Side chains at the interface of a minibinder and a CdiI domain

The target is a CdiI C-terminal domain-containing protein from Actinomycetes, possibly a single domain of it. The binder is a helical minibinder of 74 residues. All structures here are computer models, and the binding outcomes are predicted from them rather than measured.

Target sequence: MFRIAFSDHHDRADDFDGLVGKIVAGGLDETFEAPIGKWTQSDYESSWRGELLSLLRGEDVAVLLTVTIDPREANWLRGYTLYRFGDEVRIQERMFLMDELDHGFDLRNPSNFASRYESVNENGRRISEWVVSLADIRRFLESEC

Starting binder sequence: SNRFLFILLKYSLEFLKRRFKKMNESIKPFVKAIIKDIMKSDLSEEEKAKIAKFLFENRDDPEKIISFLEELIK

Predicted complex (target, then binder):
Amino acid sequence: MFRIAFSDHHDRADDFDGLVGKIVAGGLDETFEAPIGKWTQSDYESSWRGELLSLLRGEDVAVLLTVTIDPREANWLRGYTLYRFGDEVRIQERMFLMDELDHGFDLRNPSNFASRYESVNENGRRISEWVVSLADIRRFLESEC
Amino acid sequence: SNRFLFILLKYSLEFLKRRFKKMNESIKPFVKAIIKDIMKSDLSEEEKAKIAKFLFENRDDPEKIISFLEELIK
């Protein structure tokens, strides 16, 4: 099963207002707080949908941002990277660090923030990841019509 | 004001607490990024130096970094 959605609707009174969302993916079941300011709720939802559709269309990687800040001011962003291996999708939460991006933060193209897939980090430990099918993603997108 | 800094530190701390043993990111570049946020902030030069020194000296110790950030944003 795959799902990403906001749990609450929240008026944007200032840059600290956030919306609580939830991601469910295989054994993953987490809440997140998405700051509202640089992106509205609709901006997050439209970006997620576009990225997920790109996987169905044949792209090997998608990025679902959950923390967006003005790229001129941010040293990082935060979100989930989805790596496609055939019909299998492997999901890892990432902090996307400015110093590690060749092109900086272009929020229109979040898949460009992804590094190549790694299952083990520099310290020899397995990276936390969750696995869903491409069919789970298709089913989610069809249910959000 | 320091509001923007504390937002950045909050999200960094939450990520570290969830993932620090099993994350893609190496702890040292991550601590370096936090130090950059501190140095760009509206904190006094004395506060910046004190915080940056602690973070740099303890950059190999995720538990010390987490505990320090928890106290800093409390």

The site consists largely of the target's strands, bordered by loops and a short helical stretch. It mixes hydrophobic residues such as Val67, Trp76 and Met95 with charged ones such as Glu30, Glu33, Arg78 and Glu93. The binder meets it mainly through its first two helices.

The binder's Lys40, in the second helix, hydrogen-bonds to the target's Asn75. Does Lys40 to Gln leave predicted binding intact? Yes, and it improves it. Gln40 makes the same hydrogen bond, so the bond evidently needs no positive charge, though the contacts do not explain the gain. This mutant becomes the best design so far.

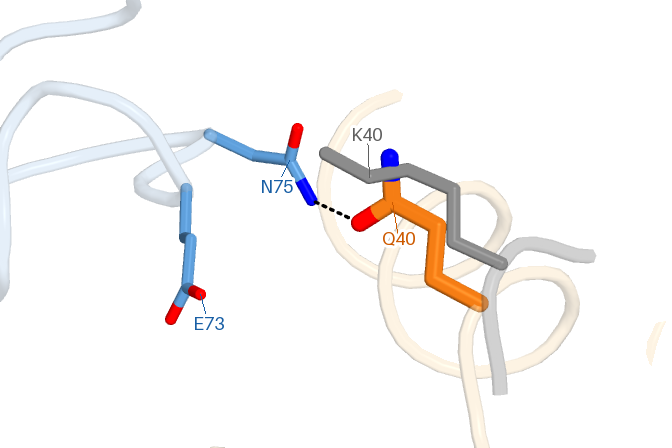
Lys40 to Gln beside the target's Glu73 and Asn75, with the old side chain gray, the new one orange and target residues blue. Each close-up shows one of several predicted models, with close polar atoms joined by dashes; the description keeps to bonds found in a majority of the models.

In the binder's first helix, Arg3 grazes the target's Phe16, while Phe15 lies against the target's Arg78, Glu93, Arg94 and Met95. Would ordering Arg3 to Glu with Phe15 to Asp give a better binder? No, a far worse one is predicted, and no reliable bound arrangement emerges. Trading a broad ring for a small acid beside Glu93 is a plausible cause, but the replacements are not tested separately. Both are dropped.

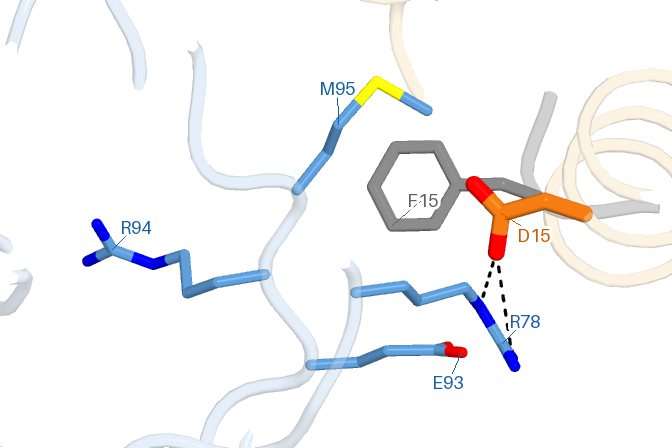
Phe15 to Asp, with the target's Arg78, Glu93, Arg94 and Met95.

The binder's Pro29, in the second helix, only brushes the target's Leu97 and Glu100. How does Pro29 to Lys fare against the best design so far? It fares worse in the prediction. Lys29 rests on Leu97 and forms salt bridges with the target's Glu100 and Glu122, but the binder's Lys32 loses its bridge to the target's Asp99. That loss, or the loss of proline's rigidity, may outweigh the new pairings. Pro29 stays.

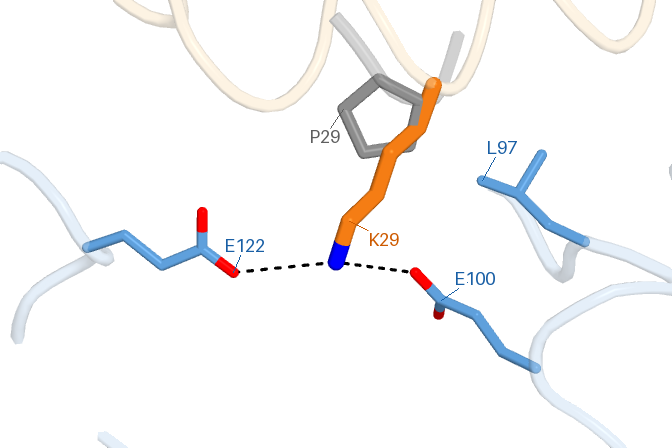
Pro29 to Lys, with the target's Leu97, Glu100 and Glu122.

The binder's Ile7, in the first helix, contacts the target's Phe16, and its Phe30, in the second, covers the target's Met95 and Leu97. Is predicted binding preserved by Ile7 to Met with Phe30 to Tyr? Yes, and it improves greatly. Tyr30 covers the same pair, while Met7 has no stable partner. The binder's Lys10, Ser12 and Arg18 gain packing against the target's Phe16, Trp76 and Glu30, respectively, while its Lys22 leaves the target's Ser128. The first helix may sit better, but neither replacement can be credited alone. Both are carried forward.

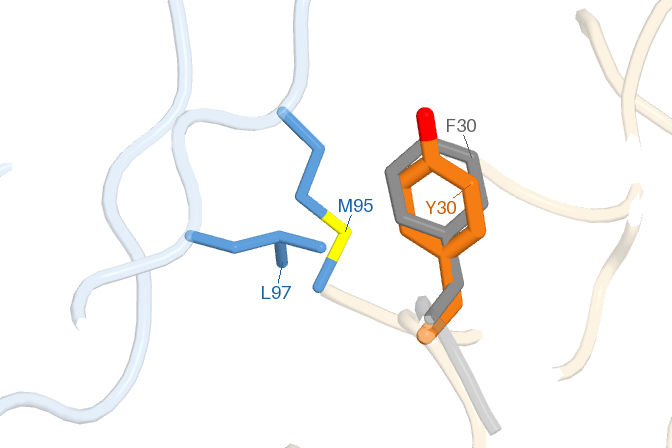
Phe30 to Tyr, with the target's Met95 and Leu97.

In the binder's second helix, Lys32 forms a salt bridge with the target's Asp99, and Asp37 hydrogen-bonds to the target's Asn75 and Trp76. Would Lys32 to Glu with Asp37 to Ala make a better binder? No, the model expects a far worse one and cannot place it with confidence. Glu32 could repel Asp99, and alanine's side chain cannot form hydrogen bonds, so either might be responsible. Neither is kept.

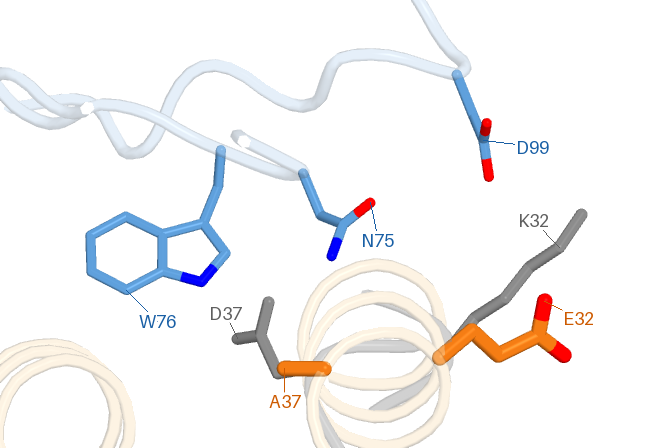
Lys32 to Glu and Asp37 to Ala, laid onto the earlier design's pose, with the target's Asn75, Trp76 and Asp99.

The binder's Tyr11, in the first helix, sits against the target's Glu33, Pro35, Val67 and Trp76, and its backbone hydrogen-bonds to the target's Arg78. The binder's Phe56, in the third helix, has no lasting target contact. How does Tyr11 to Leu with Phe56 to Glu compare? It is predicted to fare better. Leu11 exchanges Glu33 for the target's Phe16 and keeps the rest, while Glu56 stays clear of the target. The binder's Phe6 and Lys10 now reach the target's Asp15, and its Met7 reaches Pro35, although Lys10 leaves Phe16 and the binder's Asn24 loses a backbone hydrogen bond to the target's Asn121. Leucine may fit this hydrophobic hollow better, but Glu56 could also contribute. Both join the best design so far.

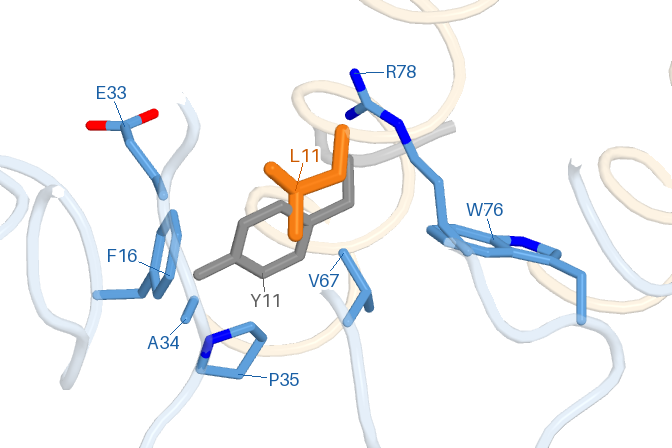
Tyr11 to Leu, with the target's Phe16, Glu33, Pro35, Val67, Trp76 and Arg78.

In the binder's first helix, Ser12 touches the target's Trp76 and Glu14 forms a salt bridge with the target's Arg78. Does Ser12 to Ala with Glu14 to Gln leave binding intact? Yes, it is essentially untouched in the prediction. Ala12 touches Trp76 and the target's Met95, Gln14 hydrogen-bonds to Arg78, and the binder's Phe6 leaves the target's Asp15. These modest exchanges may balance, and the mutant is not adopted.

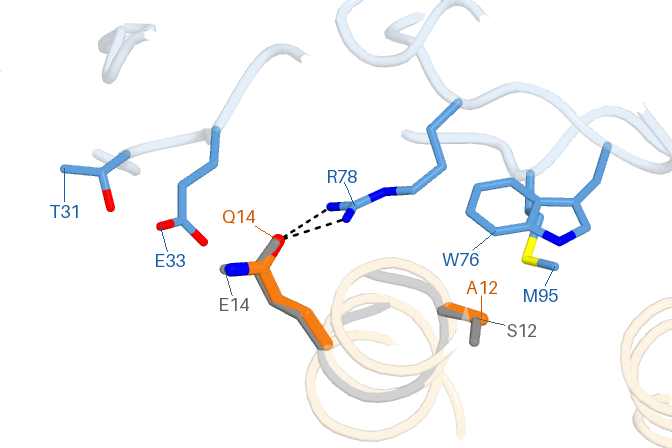
Ser12 to Ala and Glu14 to Gln, with the target's Thr31, Glu33, Trp76, Arg78 and Met95.

The binder's Phe15 rests on the target's Arg78, Glu93, Arg94 and Met95, while its loop residue Glu25 has no regular partner. Would ordering Phe15 to Lys with Glu25 to Arg give a better binder? No, a far worse one is expected, with no trustworthy placement on the target. Lysine lacks the ring's flat face and brings a positive charge near Arg78, which may explain this, though Arg25 could share the blame. Both are discarded.

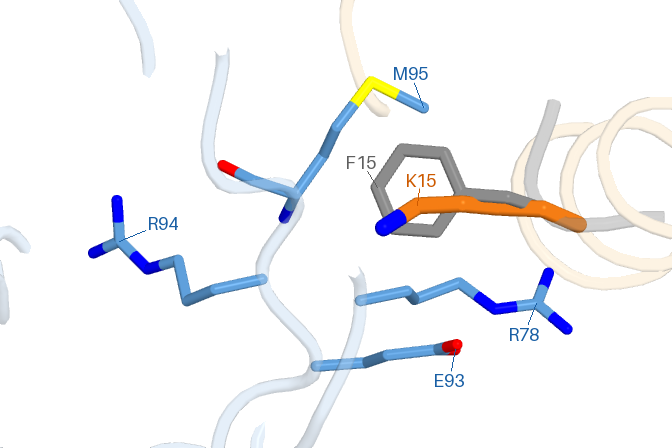
Phe15 to Lys, with the target's Arg78, Glu93, Arg94 and Met95.

The binder's Leu8, in the first helix, leans on the target's Trp76. How does Leu8 to Lys fare? About equally, by prediction. Lys8 touches Trp76 and the target's Ile69, so its hydrocarbon stem probably stands in for leucine. Leu8 is retained.

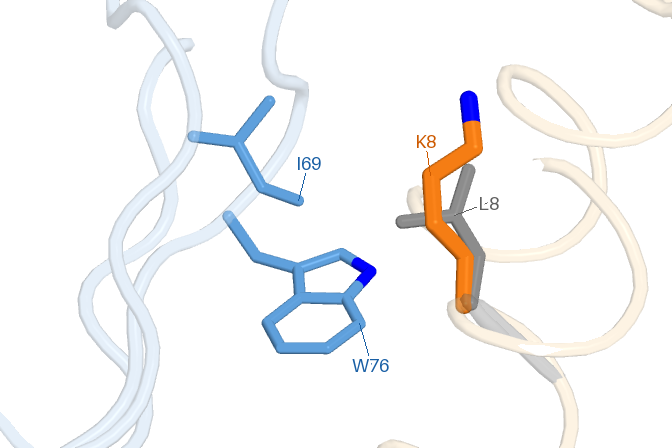
Leu8 to Lys, with the target's Ile69 and Trp76.

The binder's Phe15 spans the target's Arg78, Glu93, Arg94 and Met95, and its Lys32 now only skims the target's Asp99. Does predicted binding survive Phe15 to Leu with Lys32 to Glu? No, it is severely impaired. Leu15 loses Arg94, Glu32 has no consistent contact, and the binder's Glu14 lies close to the target's like-charged Glu33. Hydrophobicity alone may be insufficient at position 15, but Glu32 also appeared in an earlier mutant that did badly and could be the cause. Neither is carried forward.

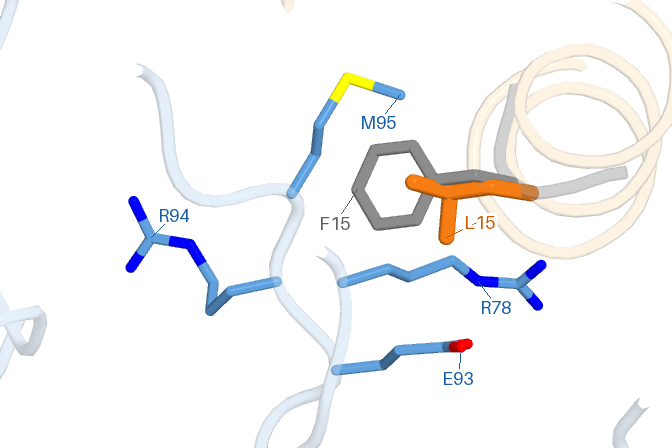
Phe15 to Leu, with the target's Arg78, Glu93, Arg94 and Met95.

The binder's Leu8 contacts the target's Trp76, and its Phe15 covers the target's patch around Arg78 and Met95. Would Leu8 to Asn with Phe15 to Ala yield a better binder? No, the prediction is far worse. Asn8 still meets Trp76, but Ala15 hardly reaches Arg78 and the binder shifts. Its Met23 and Glu25 find the target's Trp130 and Ser128, while its Phe6, Ser12 and Arg19 lose packing. The missing ring is the likelier cause, since every mutant lacking it does badly, although each carries a second replacement. This pair is dropped.

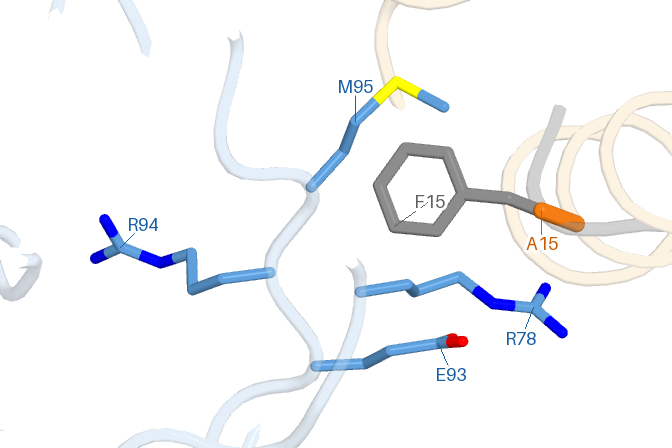
Phe15 to Ala, with the target's Arg78, Glu93, Arg94 and Met95.

The binder's Leu8 lies on the target's Trp76. Arg18, further along the same helix, forms a salt bridge with the target's Glu30 and a hydrogen bond to the target's Thr31 backbone, despite the nearby positive Arg78. How does Leu8 to Phe with Arg18 to Met fare? Far worse, according to the model. Phe8 adds contact with the target's Ile69, but Met18 merely rests on Glu30. The binder's Ser12, Arg19 and Tyr30 lose packing with the target's Trp76, Trp130 and Leu97. Losing arginine's polar bonds is a reasonable explanation, though the bulk of Phe8 may also interfere. Neither replacement stays.

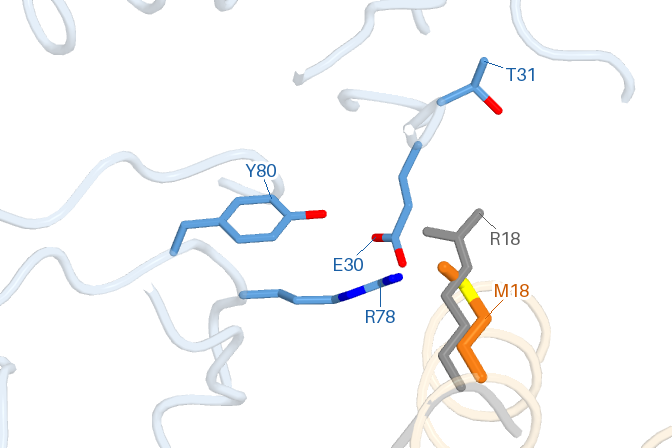
Arg18 to Met, with the target's Glu30, Thr31, Arg78 and Tyr80.

The binder's Ser26, in a loop, has no persistent target contact. Does Ser26 to Asp leave predicted binding intact? Yes, it is essentially unchanged. Asp26 lies near the target's Glu122, and the binder's Glu14 near the target's Glu33, but water may screen these like charges. Ser26 remains.

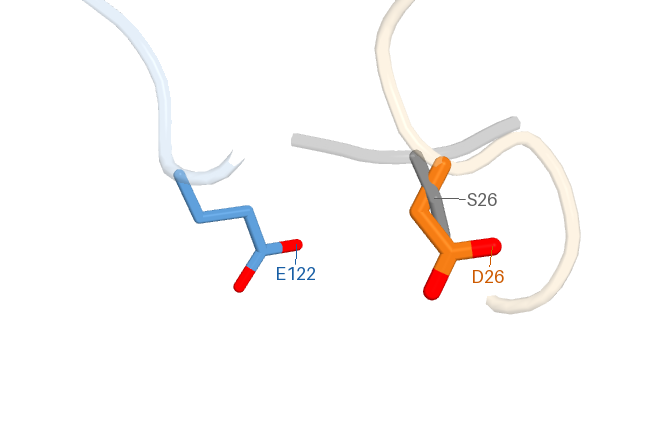
Ser26 to Asp, with the target's Glu122.

The binder's Lys36, in the second helix, lies against the target's Asn75 and forms a salt bridge with the target's Asp99. Would ordering Lys36 to Pro give a better binder? No, a worse one is predicted. Pro36 scarcely reaches Asn75 and the bridge is gone. The binder's Gln40 also loses its bond to Asn75, and its Phe6 leaves the target's Asp15. Proline cannot donate a backbone hydrogen bond, so it may distort the helix as well as removing the charge. Lys36 is kept.

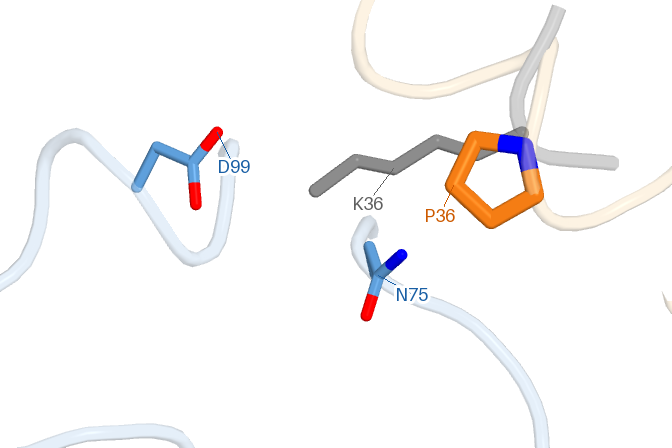
Lys36 to Pro, with the target's Asn75 and Asp99.

The binder's Lys10, in the first helix, forms salt bridges with the target's Asp15 and Glu33, while its Glu57, in the third, makes no sustained contact. How does Lys10 to Phe with Glu57 to Asp compare? It is predicted to fare about equally. Phe10 settles on the target's Phe16 and Glu33, Asp57 remains unengaged, and the binder's Gln40 gains a hydrogen bond to the target's Glu73 backbone. New packing may offset the lost bridges. The best design so far is unchanged.

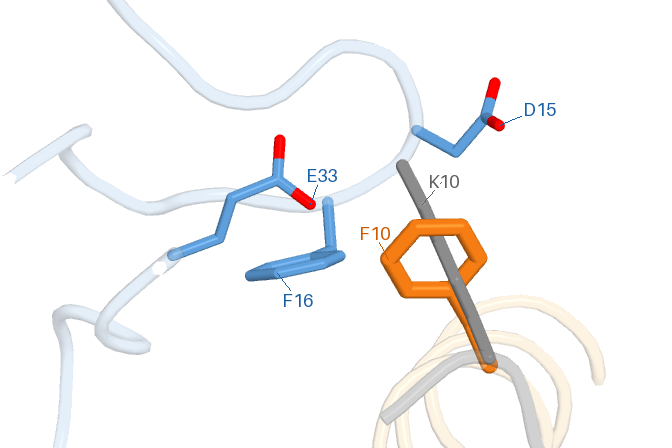
Lys10 to Phe, with the target's Asp15, Phe16 and Glu33.

The binder's Glu14 pairs with the target's Arg78 through a salt bridge. Does Glu14 to Gln alone preserve predicted binding? Yes, it is about the same. Gln14 hydrogen-bonds to Arg78, suggesting that a neutral polar partner suffices. Glu14 stays.

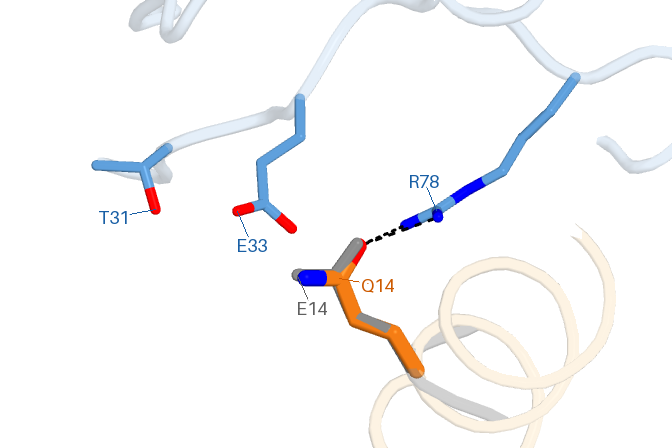
Glu14 to Gln, with the target's Thr31, Glu33 and Arg78.

The best design overall carries Ile7 to Met, Tyr11 to Leu, Phe30 to Tyr, Lys40 to Gln and Phe56 to Glu. It is predicted to bind far better than the start, and its interface is modeled with confidence.

Final binder sequence: SNRFLFMLLKLSLEFLKRRFKKMNESIKPYVKAIIKDIMQSDLSEEEKAKIAKFLEENRDDPEKIISFLEELIK

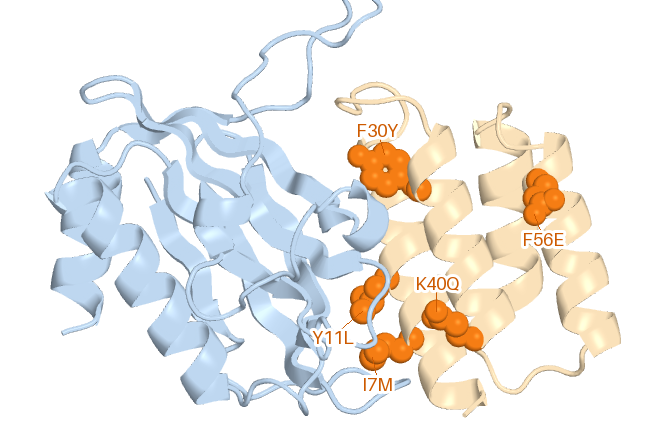
The whole final complex, with the target pale blue, the binder pale orange and side chains that differ from the start as orange spheres.

The predictions favor a first helix with Phe15 over the target's Arg78, Glu93, Arg94 and Met95, and Leu11 among the target's Phe16, Pro35, Val67 and Trp76, with the binder's Met7 alongside. They favor keeping the binder's Arg18 toward the target's Glu30. Its neighbor Arg19, never varied, bridges to Glu30 and Glu93. In the second helix, they favor Tyr30 over the target's Met95 and Leu97, Lys36 toward the target's Asp99, and polar Asp37 and Gln40 toward the target's Asn75. The binder's positions 8, 10, 12, 14 and 26 tolerate at least some substitution.

The predictions argue against lysine at binder position 29 and proline at 36. They also disfavor mutants that remove the ring at 15, the arginine at 18 or the hydrogen bonding at 37, or that place an acid at 32, although these warnings all rest on paired replacements.